User: The target is a thioredoxin domain-containing protein from Planctomycetota, possibly just one domain of it. Where does this 64-residue minibinder sit on it?
Target: MADFKFLDAESLDTHLTTTAGLQLVHFGSSLVTSCNFMRRSLSIISPEFQGDLQMIEIELQLTQVEVVQRFQVRSLPTILIFKGDQIVERLERILLPAELRQFLQDTVSFHTEPGIVPKPKDQESSS
Starting binder: MSEEEVRRAYERYRAIVRRVFGSEENLAGISDRELLEAFRVYLKRNGLLDPEVEAIVEEMIRNA

This is the structural model for those sequences.
């Protein structure tokens, strides 16, 4: 199996502030069948991204609706990609493995490529 | 919190759960009683479960 890190939702903020690099966070639930498909797609492609981003699985509990508000999670599954404490990508639909691979390849290239000015924390786009 | 405020908070909590977790099929195995019990844990985790609120929620659970 590909290496996912499983975190409780309450640990996410601490993890993001103490860990360097791109962090892909999949908010899901075993109650939601589409999350199983998304997790499987991530598992298929995750070996290709070792060293480029860390993949984190969060099983959202019914008791954790404050997480929904904090990260503006509108539905499951939701993928957020963080660079530090900044969300740099948000994906709220299911992608097939090939489509997800392309999306992640593009994300990694944009945020780690030498000579490209990183997106500032305070701005949504470069000018 | 009054009893009316607790019941209103539960309806908001329930609406969020339905929106995020999706269709009734996804939640079909979760009884109203089980959802109230999850709500009680949510209130406790967020520091909103004082003895008066707890008594109201326990009555709601008993009636579910």
């Amino acid at each position: 199996m590909a290496d996912f890190k499983f975190l409780d939702a309450e640990s996410l903020d601490t993890h993001l502030t103490t860990t360097a690099g791109l962090q892909l966070v999949h908010f899901g639930s075993s109650l939601v069948t589409s999350c199983n498909f998304m997790r499987r797609s991530l598992s298929i492609i995750s070996p290709e991204f070792q060293g480029d981003l860390q993949m984190i699985e969060i099983e959202l509990q019914l008791t954790q609706v404050e997480v929904v508000q904090r990260f503006q999670v509108r539905s499951l599954p939701t993928i957020l990609i963080f660079k530090g404490d900044q969300i740099v990508e948000r994906l709220e639909r299911i992608l097939l493995p090939a489509e997800l691979r392309q999306f992640l390849q593009d994300t990694v290239s944009f945020h780690t490529e030498p000579g490209i000015v990183p997106k500032p924390k305070d701005q949504e786009s470069s000018s | 919190m009054s009893e009316e405020e607790v019941r209103r908070a539960y309806e908001r909590y329930r609406a969020i759960v339905r929106r995020v977790f999706g269709s009734e099929e996804n939640l079909a195995g979760i009884s109203d009683r089980e959802l109230l019990e999850a709500f009680r844990v949510y209130l406790k985790r967020n520091g909103l479960l004082d003895p008066e609120v707890e008594a109201i929620v326990e009555e709601m659970i008993r009636n579910a």

Advisor: The site is largely loops, around target residues S29 to T33, L60 to Q69 and V73 to L76, plus helical E10. Binder helix 1 presents Y13, I16, V20 and F21, and helix 2 presents V41, Y42 and R45. All structures and effects here are computed predictions, with no binding measured.

User: With that design as the baseline, what would you anticipate from R19Y in the binder?

Advisor: A predicted decline. In helix 1, R19 skims target V68, V73, R74 and S75. Tyrosine rests against R74 alone, and that closer contact apparently does not make up for losing the flexible, charged arginine.

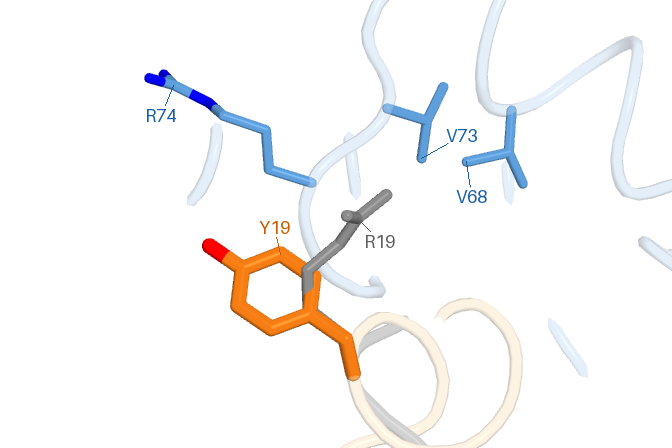
R19Y near target V68, V73 and R74, with the old side chain gray, the new one orange and target residues blue. Throughout, dashed lines are the polar contacts of just the one model drawn; some don't hold up in repeat predictions, and the text doesn't count them.

User: What does V20E/L27I do to the strength of the complex?

Advisor: It weakens it sharply in the prediction, leaving no reliable placement. Binder V20 nestles against target V68 and L76 and shares a backbone hydrogen bond with L76, while loop residue L27 only grazes target L31. A charge among hydrophobic groups is the likelier culprit, though the swaps come together.

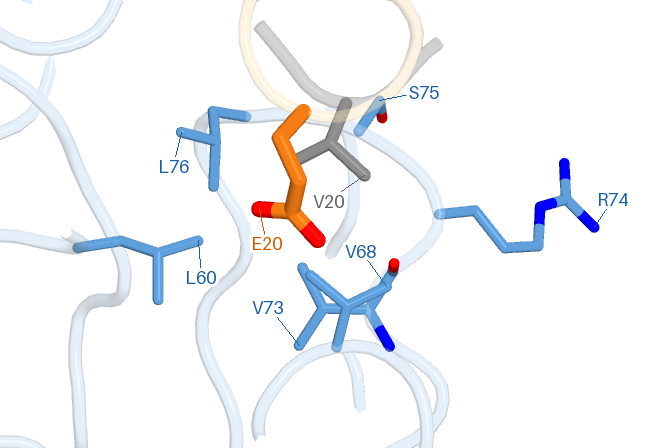
V20E laid onto the earlier design's pose, with target L60, V68, V73, R74, S75 and L76.

User: What happens to binding when the binder carries Y13M/F21S?

Advisor: It probably deteriorates badly, and the pose becomes uncertain. Y13 hydrogen-bonds to the backbone of target L62 and touches V65, while F21 sits among target S29, L31, V32, L60, L62 and L76. Methionine lacks the hydroxyl and serine the hydrophobic bulk, so either loss could be responsible.

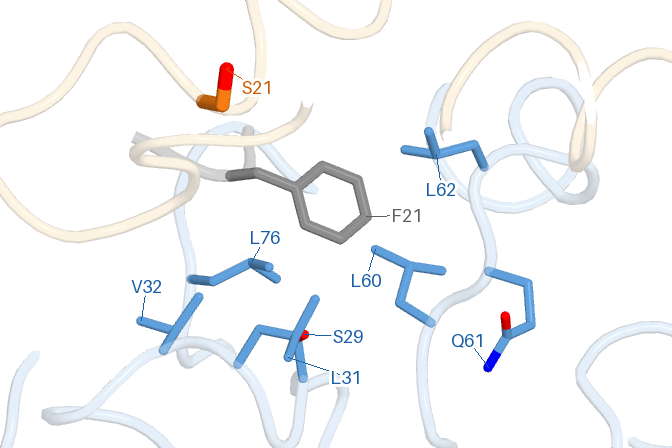
F21S with target S29, L31, V32, L60, Q61, L62 and L76.

User: What would you expect from I16V/N46H?

Advisor: A decline in predicted binding. The smaller valine still meets target V65, and histidine in helix 2 lies closer against target E66 than asparagine does. Binder I30 gains contact with target L31, and R45 trades its E66 salt bridge for a hydrogen bond to T63. Neither swap can be singled out.

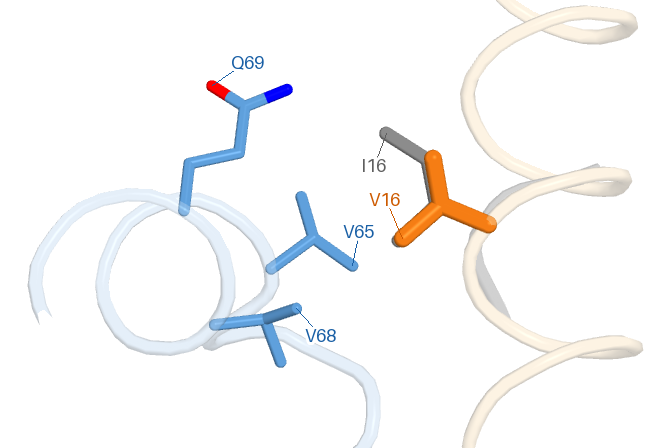
I16V with target V65, V68 and Q69.

User: How does A38P affect the complex?

Advisor: It is predicted to strengthen it, and this mutant becomes the baseline. In helix 2, alanine only brushes target L62 and T63, whereas proline's ring settles against L62, plausibly a better hydrophobic fit. Binder V20 also reaches target V73 and R74. R45 again trades its E66 salt bridge for T63, so that trade alone does not decide the outcome.

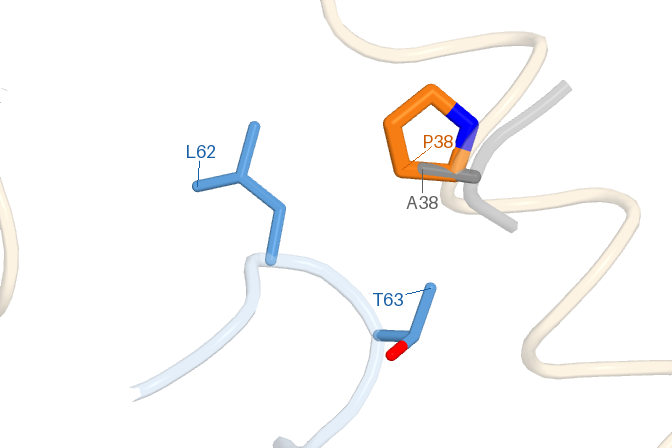
A38P with target L62 and T63.

User: What happens to binding with V20M?

Advisor: It probably deteriorates a great deal. Methionine keeps target V68, R74, L76 and the backbone hydrogen bond, exchanging V73 for S75. That modest shift hardly explains so large a drop, but a long, flexible chain may fit poorly where compact valine sits.

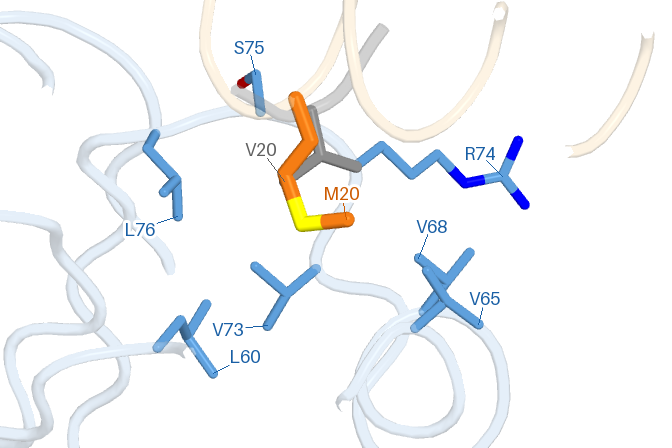
V20M with target L60, V65, V68, V73, R74, S75 and L76.

User: What would you anticipate from I16W/R19Y?

Advisor: A steep predicted decline, with no dependable pose. Binder I16 lies against target V65, and R19 just reaches R74. Tryptophan may be too bulky there, but R19Y is already unfavorable alone in the starting design, so the blame may be shared.

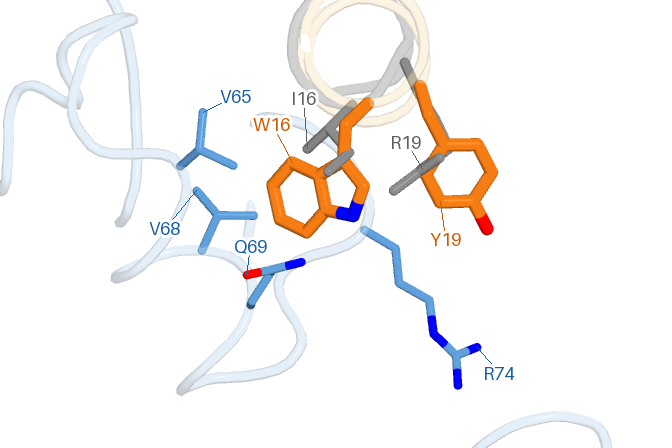
I16W/R19Y with target V65, V68, Q69 and R74.

User: What does N26I do to the complex?

Advisor: It weakens it, by prediction. In the baseline, loop residue N26 hydrogen-bonds to the backbone of target L31. Isoleucine has no polar group for that and only grazes L31, and binder R45 loses its hydrogen bond to T63. These losses may contribute.

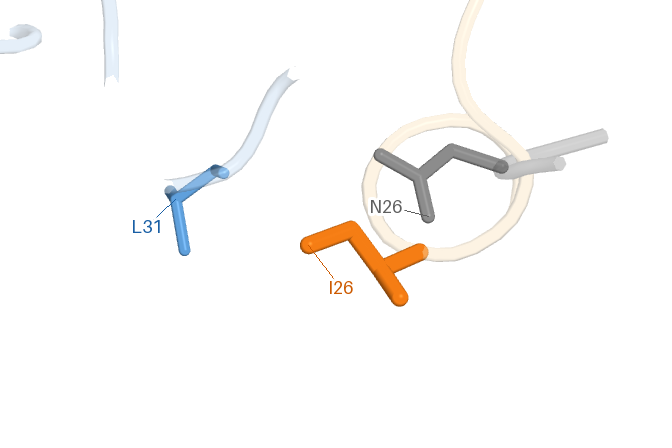
N26I with target L31, the old binder laid onto the new pose.

User: How does binding fare with P38A/E59L?

Advisor: It probably deteriorates. Restoring alanine reduces the contact with target L62 to a light touch, and position 59, in binder helix 3, has no lasting target contact either way. That fits proline being useful, although E59L could act through the binder's fold.

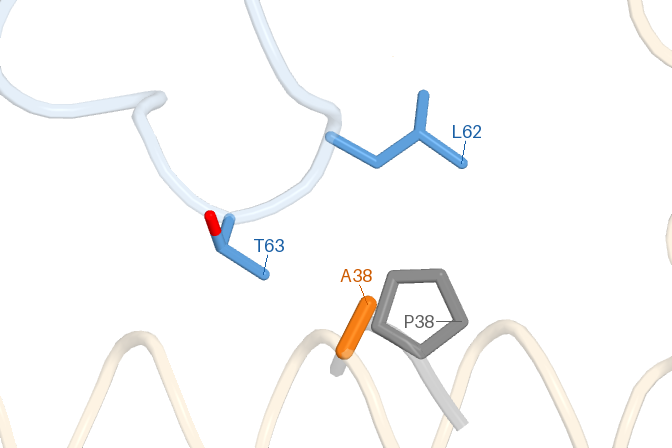
P38A with target L62 and T63.

User: What outcome would you expect for F21I/N46H?

Advisor: A large predicted decline, and the binder has no trustworthy placement. Baseline F21 contacts target S29, L60, L62 and L76, and N46 hydrogen-bonds to target E66. Isoleucine is hydrophobic but may not fill the space of a flat ring. N46H appears in an earlier weaker mutant too, so it remains a suspect.

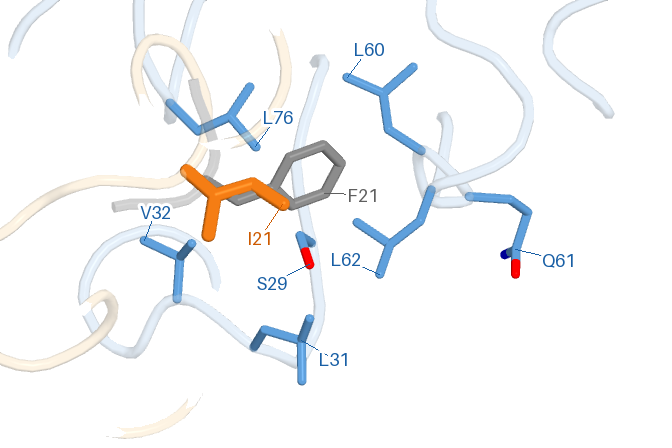
F21I with target S29, L31, V32, L60, Q61, L62 and L76.

User: What does V20I do to binding strength?

Advisor: It lowers it in the prediction. Isoleucine keeps valine's contacts with target V68, V73, R74 and L76, but the backbone hydrogen bond to L76 disappears. Taken with methionine's result, this suggests a space with little room for anything larger than valine.

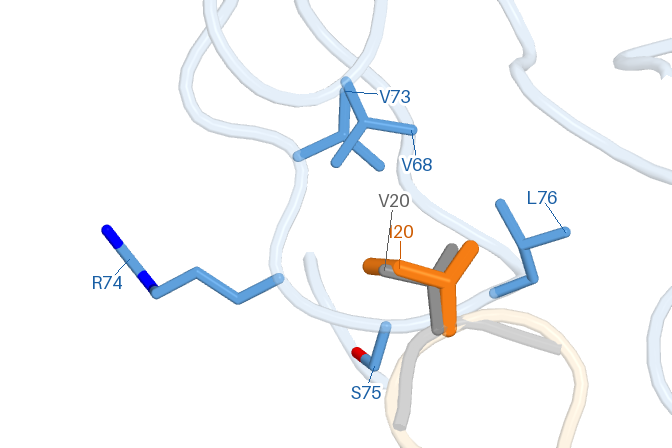
V20I with target V68, V73, R74, S75 and L76.

User: What happens when the binder carries R18V/N26A?

Advisor: Binding probably deteriorates. Alanine cannot make N26's hydrogen bond to the target L31 backbone, and binder V20 loses target V73. Position 18 has no stable target contact, though valine suits a helix less well than arginine, so either swap might matter.

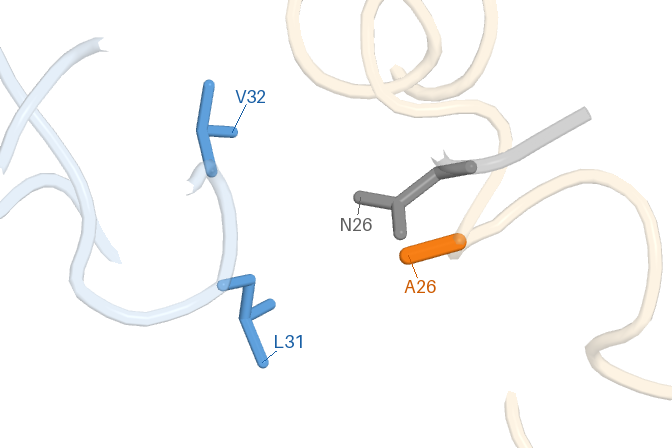
N26A with target L31 and V32.

User: What would you anticipate from Y13E/E34H?

Advisor: A severe predicted decline, with the pose left unresolved. Glutamate removes the ring beside target V65 and the hydroxyl that bonds to the L62 backbone, while binder E34 only skirts L62 to begin with. Y13 seems the bigger loss, but neither of its replacements comes alone.

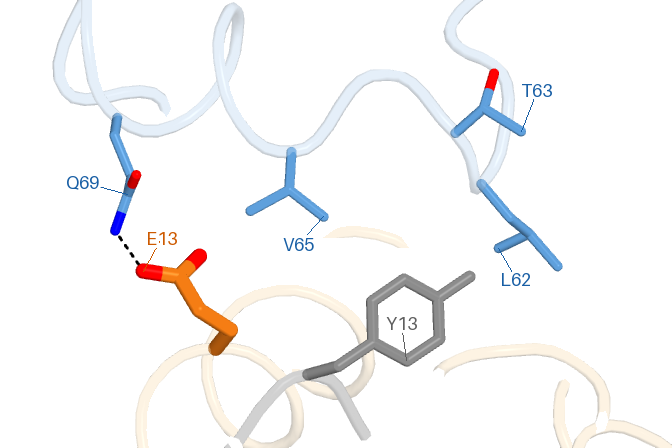
Y13E with target L62, T63, V65 and Q69.

User: How does I16R affect the strength of the complex?

Advisor: It is predicted to weaken it greatly. Arginine still touches target V65 and adds a hydrogen bond to Q69, while binder V20 loses target V73. The contacts do not fully explain this, though a long, charged side chain may cover hydrophobic V65 poorly.

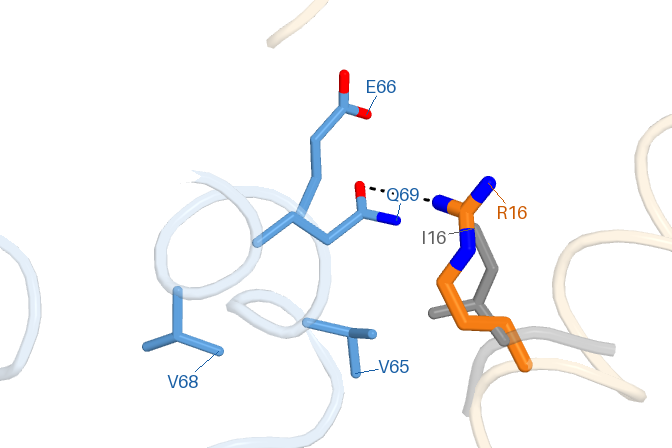
I16R with target V65, E66, V68 and Q69.

User: What happens to binding with N26G/N46Q?

Advisor: It probably stays level, and the baseline is unchanged. The hydrogen bonds from these positions to target L31 and E66 both go. Binder R45 trades T63 for its E66 salt bridge, and V20 gains target S75, which may compensate. The N26 bond thus looks dispensable here, perhaps because glycine lets the loop adjust.

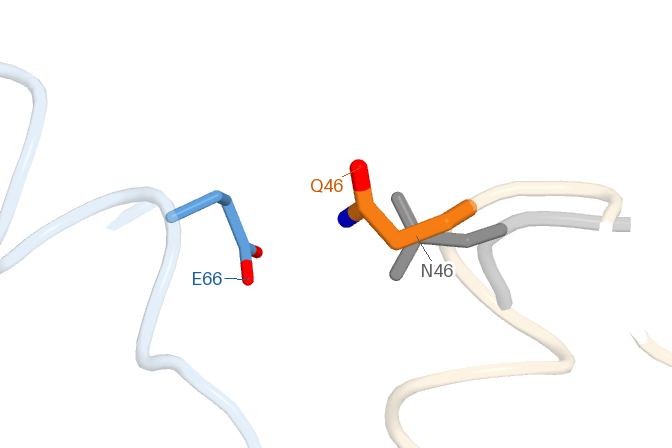
N46Q with target E66.

User: What would you expect from P38F/Y42G?

Advisor: A predicted decline. Phenylalanine reaches target L62 and T63, but glycine gives up Y42's cover of T63 and V65 and may loosen helix 2. Binder V17 gains target L62, while V20 exchanges V73 and R74 for S75. Losing the tyrosine is a plausible cause, though it is not isolated.

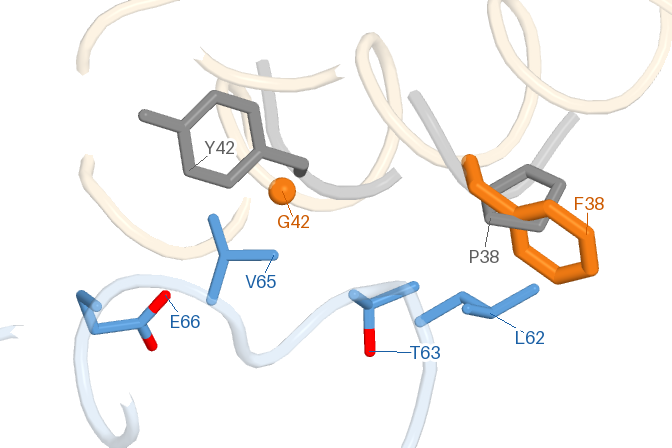
P38F/Y42G with target L62, T63, V65 and E66.

User: What does I30Y/V41I do to the complex?

Advisor: It strengthens it in the prediction, giving a new baseline. Loop residue Y30 lightly touches target L31 as well as L62, and I41 keeps the T63 contact with a larger side chain. Binder R45 now bonds to the T63 backbone while also forming the E66 salt bridge, and V20 gains target S75. The pair may seat the binder better, but the credit cannot be divided.

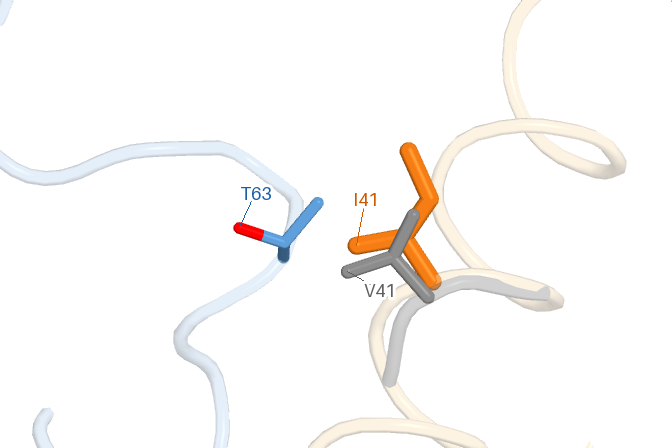
V41I with target T63.

User: How does binding fare with E24D/N46V?

Advisor: It probably improves, and both swaps are carried forward. Loop position 24 stays clear of the target, while valine lies against target E66, which N46 only brushes in this baseline. Valine may suit the carbon portion of that glutamate. Yet histidine also contacts E66 in a weaker mutant, and D24 could be helping by shaping the loop.

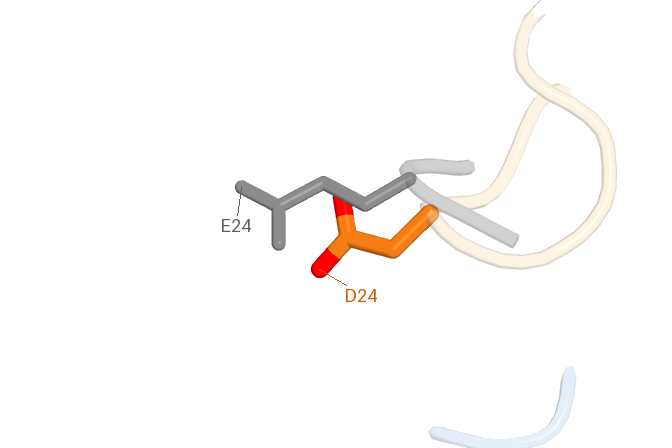
E24D, with no target residue close enough to be drawn.

User: What would you anticipate from D32E/Y42E?

Advisor: A large predicted decline. Binder position 32 makes no persistent target contact, but E42 gives up V65 and only skims target T63 and Q64. Binder Y13 and F21 pick up target L62 and V32 respectively, while F21 loses Q61, E25 loses its hydrogen bond to T33, and V46 leaves E66. As with glycine, the ring is gone, and the new charge may also be repelled by nearby E66.

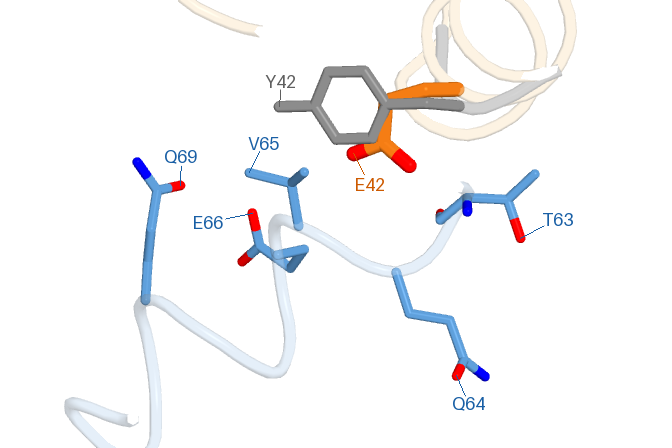
Y42E with target T63, Q64, V65, E66 and Q69.

User: Which design comes out best overall?

Advisor: The one carrying E24D/I30Y/A38P/V41I/N46V. It is predicted to bind far better than the start, with a confidently modelled interface.
Final binder: MSEEEVRRAYERYRAIVRRVFGSDENLAGYSDRELLEPFRIYLKRVGLLDPEVEAIVEEMIRNA

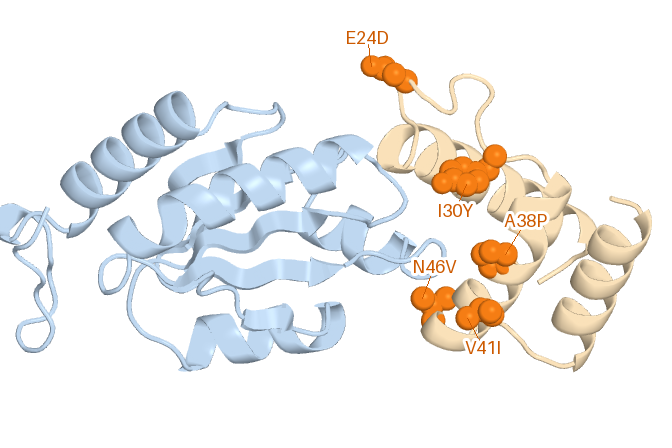
The whole final complex, with the target pale blue, the binder pale orange and side chains that differ from the start as orange spheres.

User: What does this target want from a binder?

Advisor: The predictions favor closely fitted hydrophobic side chains backed by hydrogen bonds to the target's backbone. In binder helix 1, that means compact V20 against target V68 and L76, and I16 over V65. Swaps that come in pairs also point to aromatic F21 among target L60, L62 and L76, and to Y13 bonding to the L62 backbone. R19 is preferred to tyrosine and reaches the backbone of target R74 in the final design.

In helix 2, they favor P38 against target L62 and Y42 across T63 and V65, with R45 pairing with target E10 and E66. Y30 by target L62, I41 by T63 and V46 by E66 also belong to the best design, though each is supported only as part of a pair.

They disfavor enlarging V20, replacing the rings at binder positions 13, 21 and 42, and putting charge at 13, 16, 20 or 42. An added hydrogen bond, as in I16R, does not by itself improve predicted binding.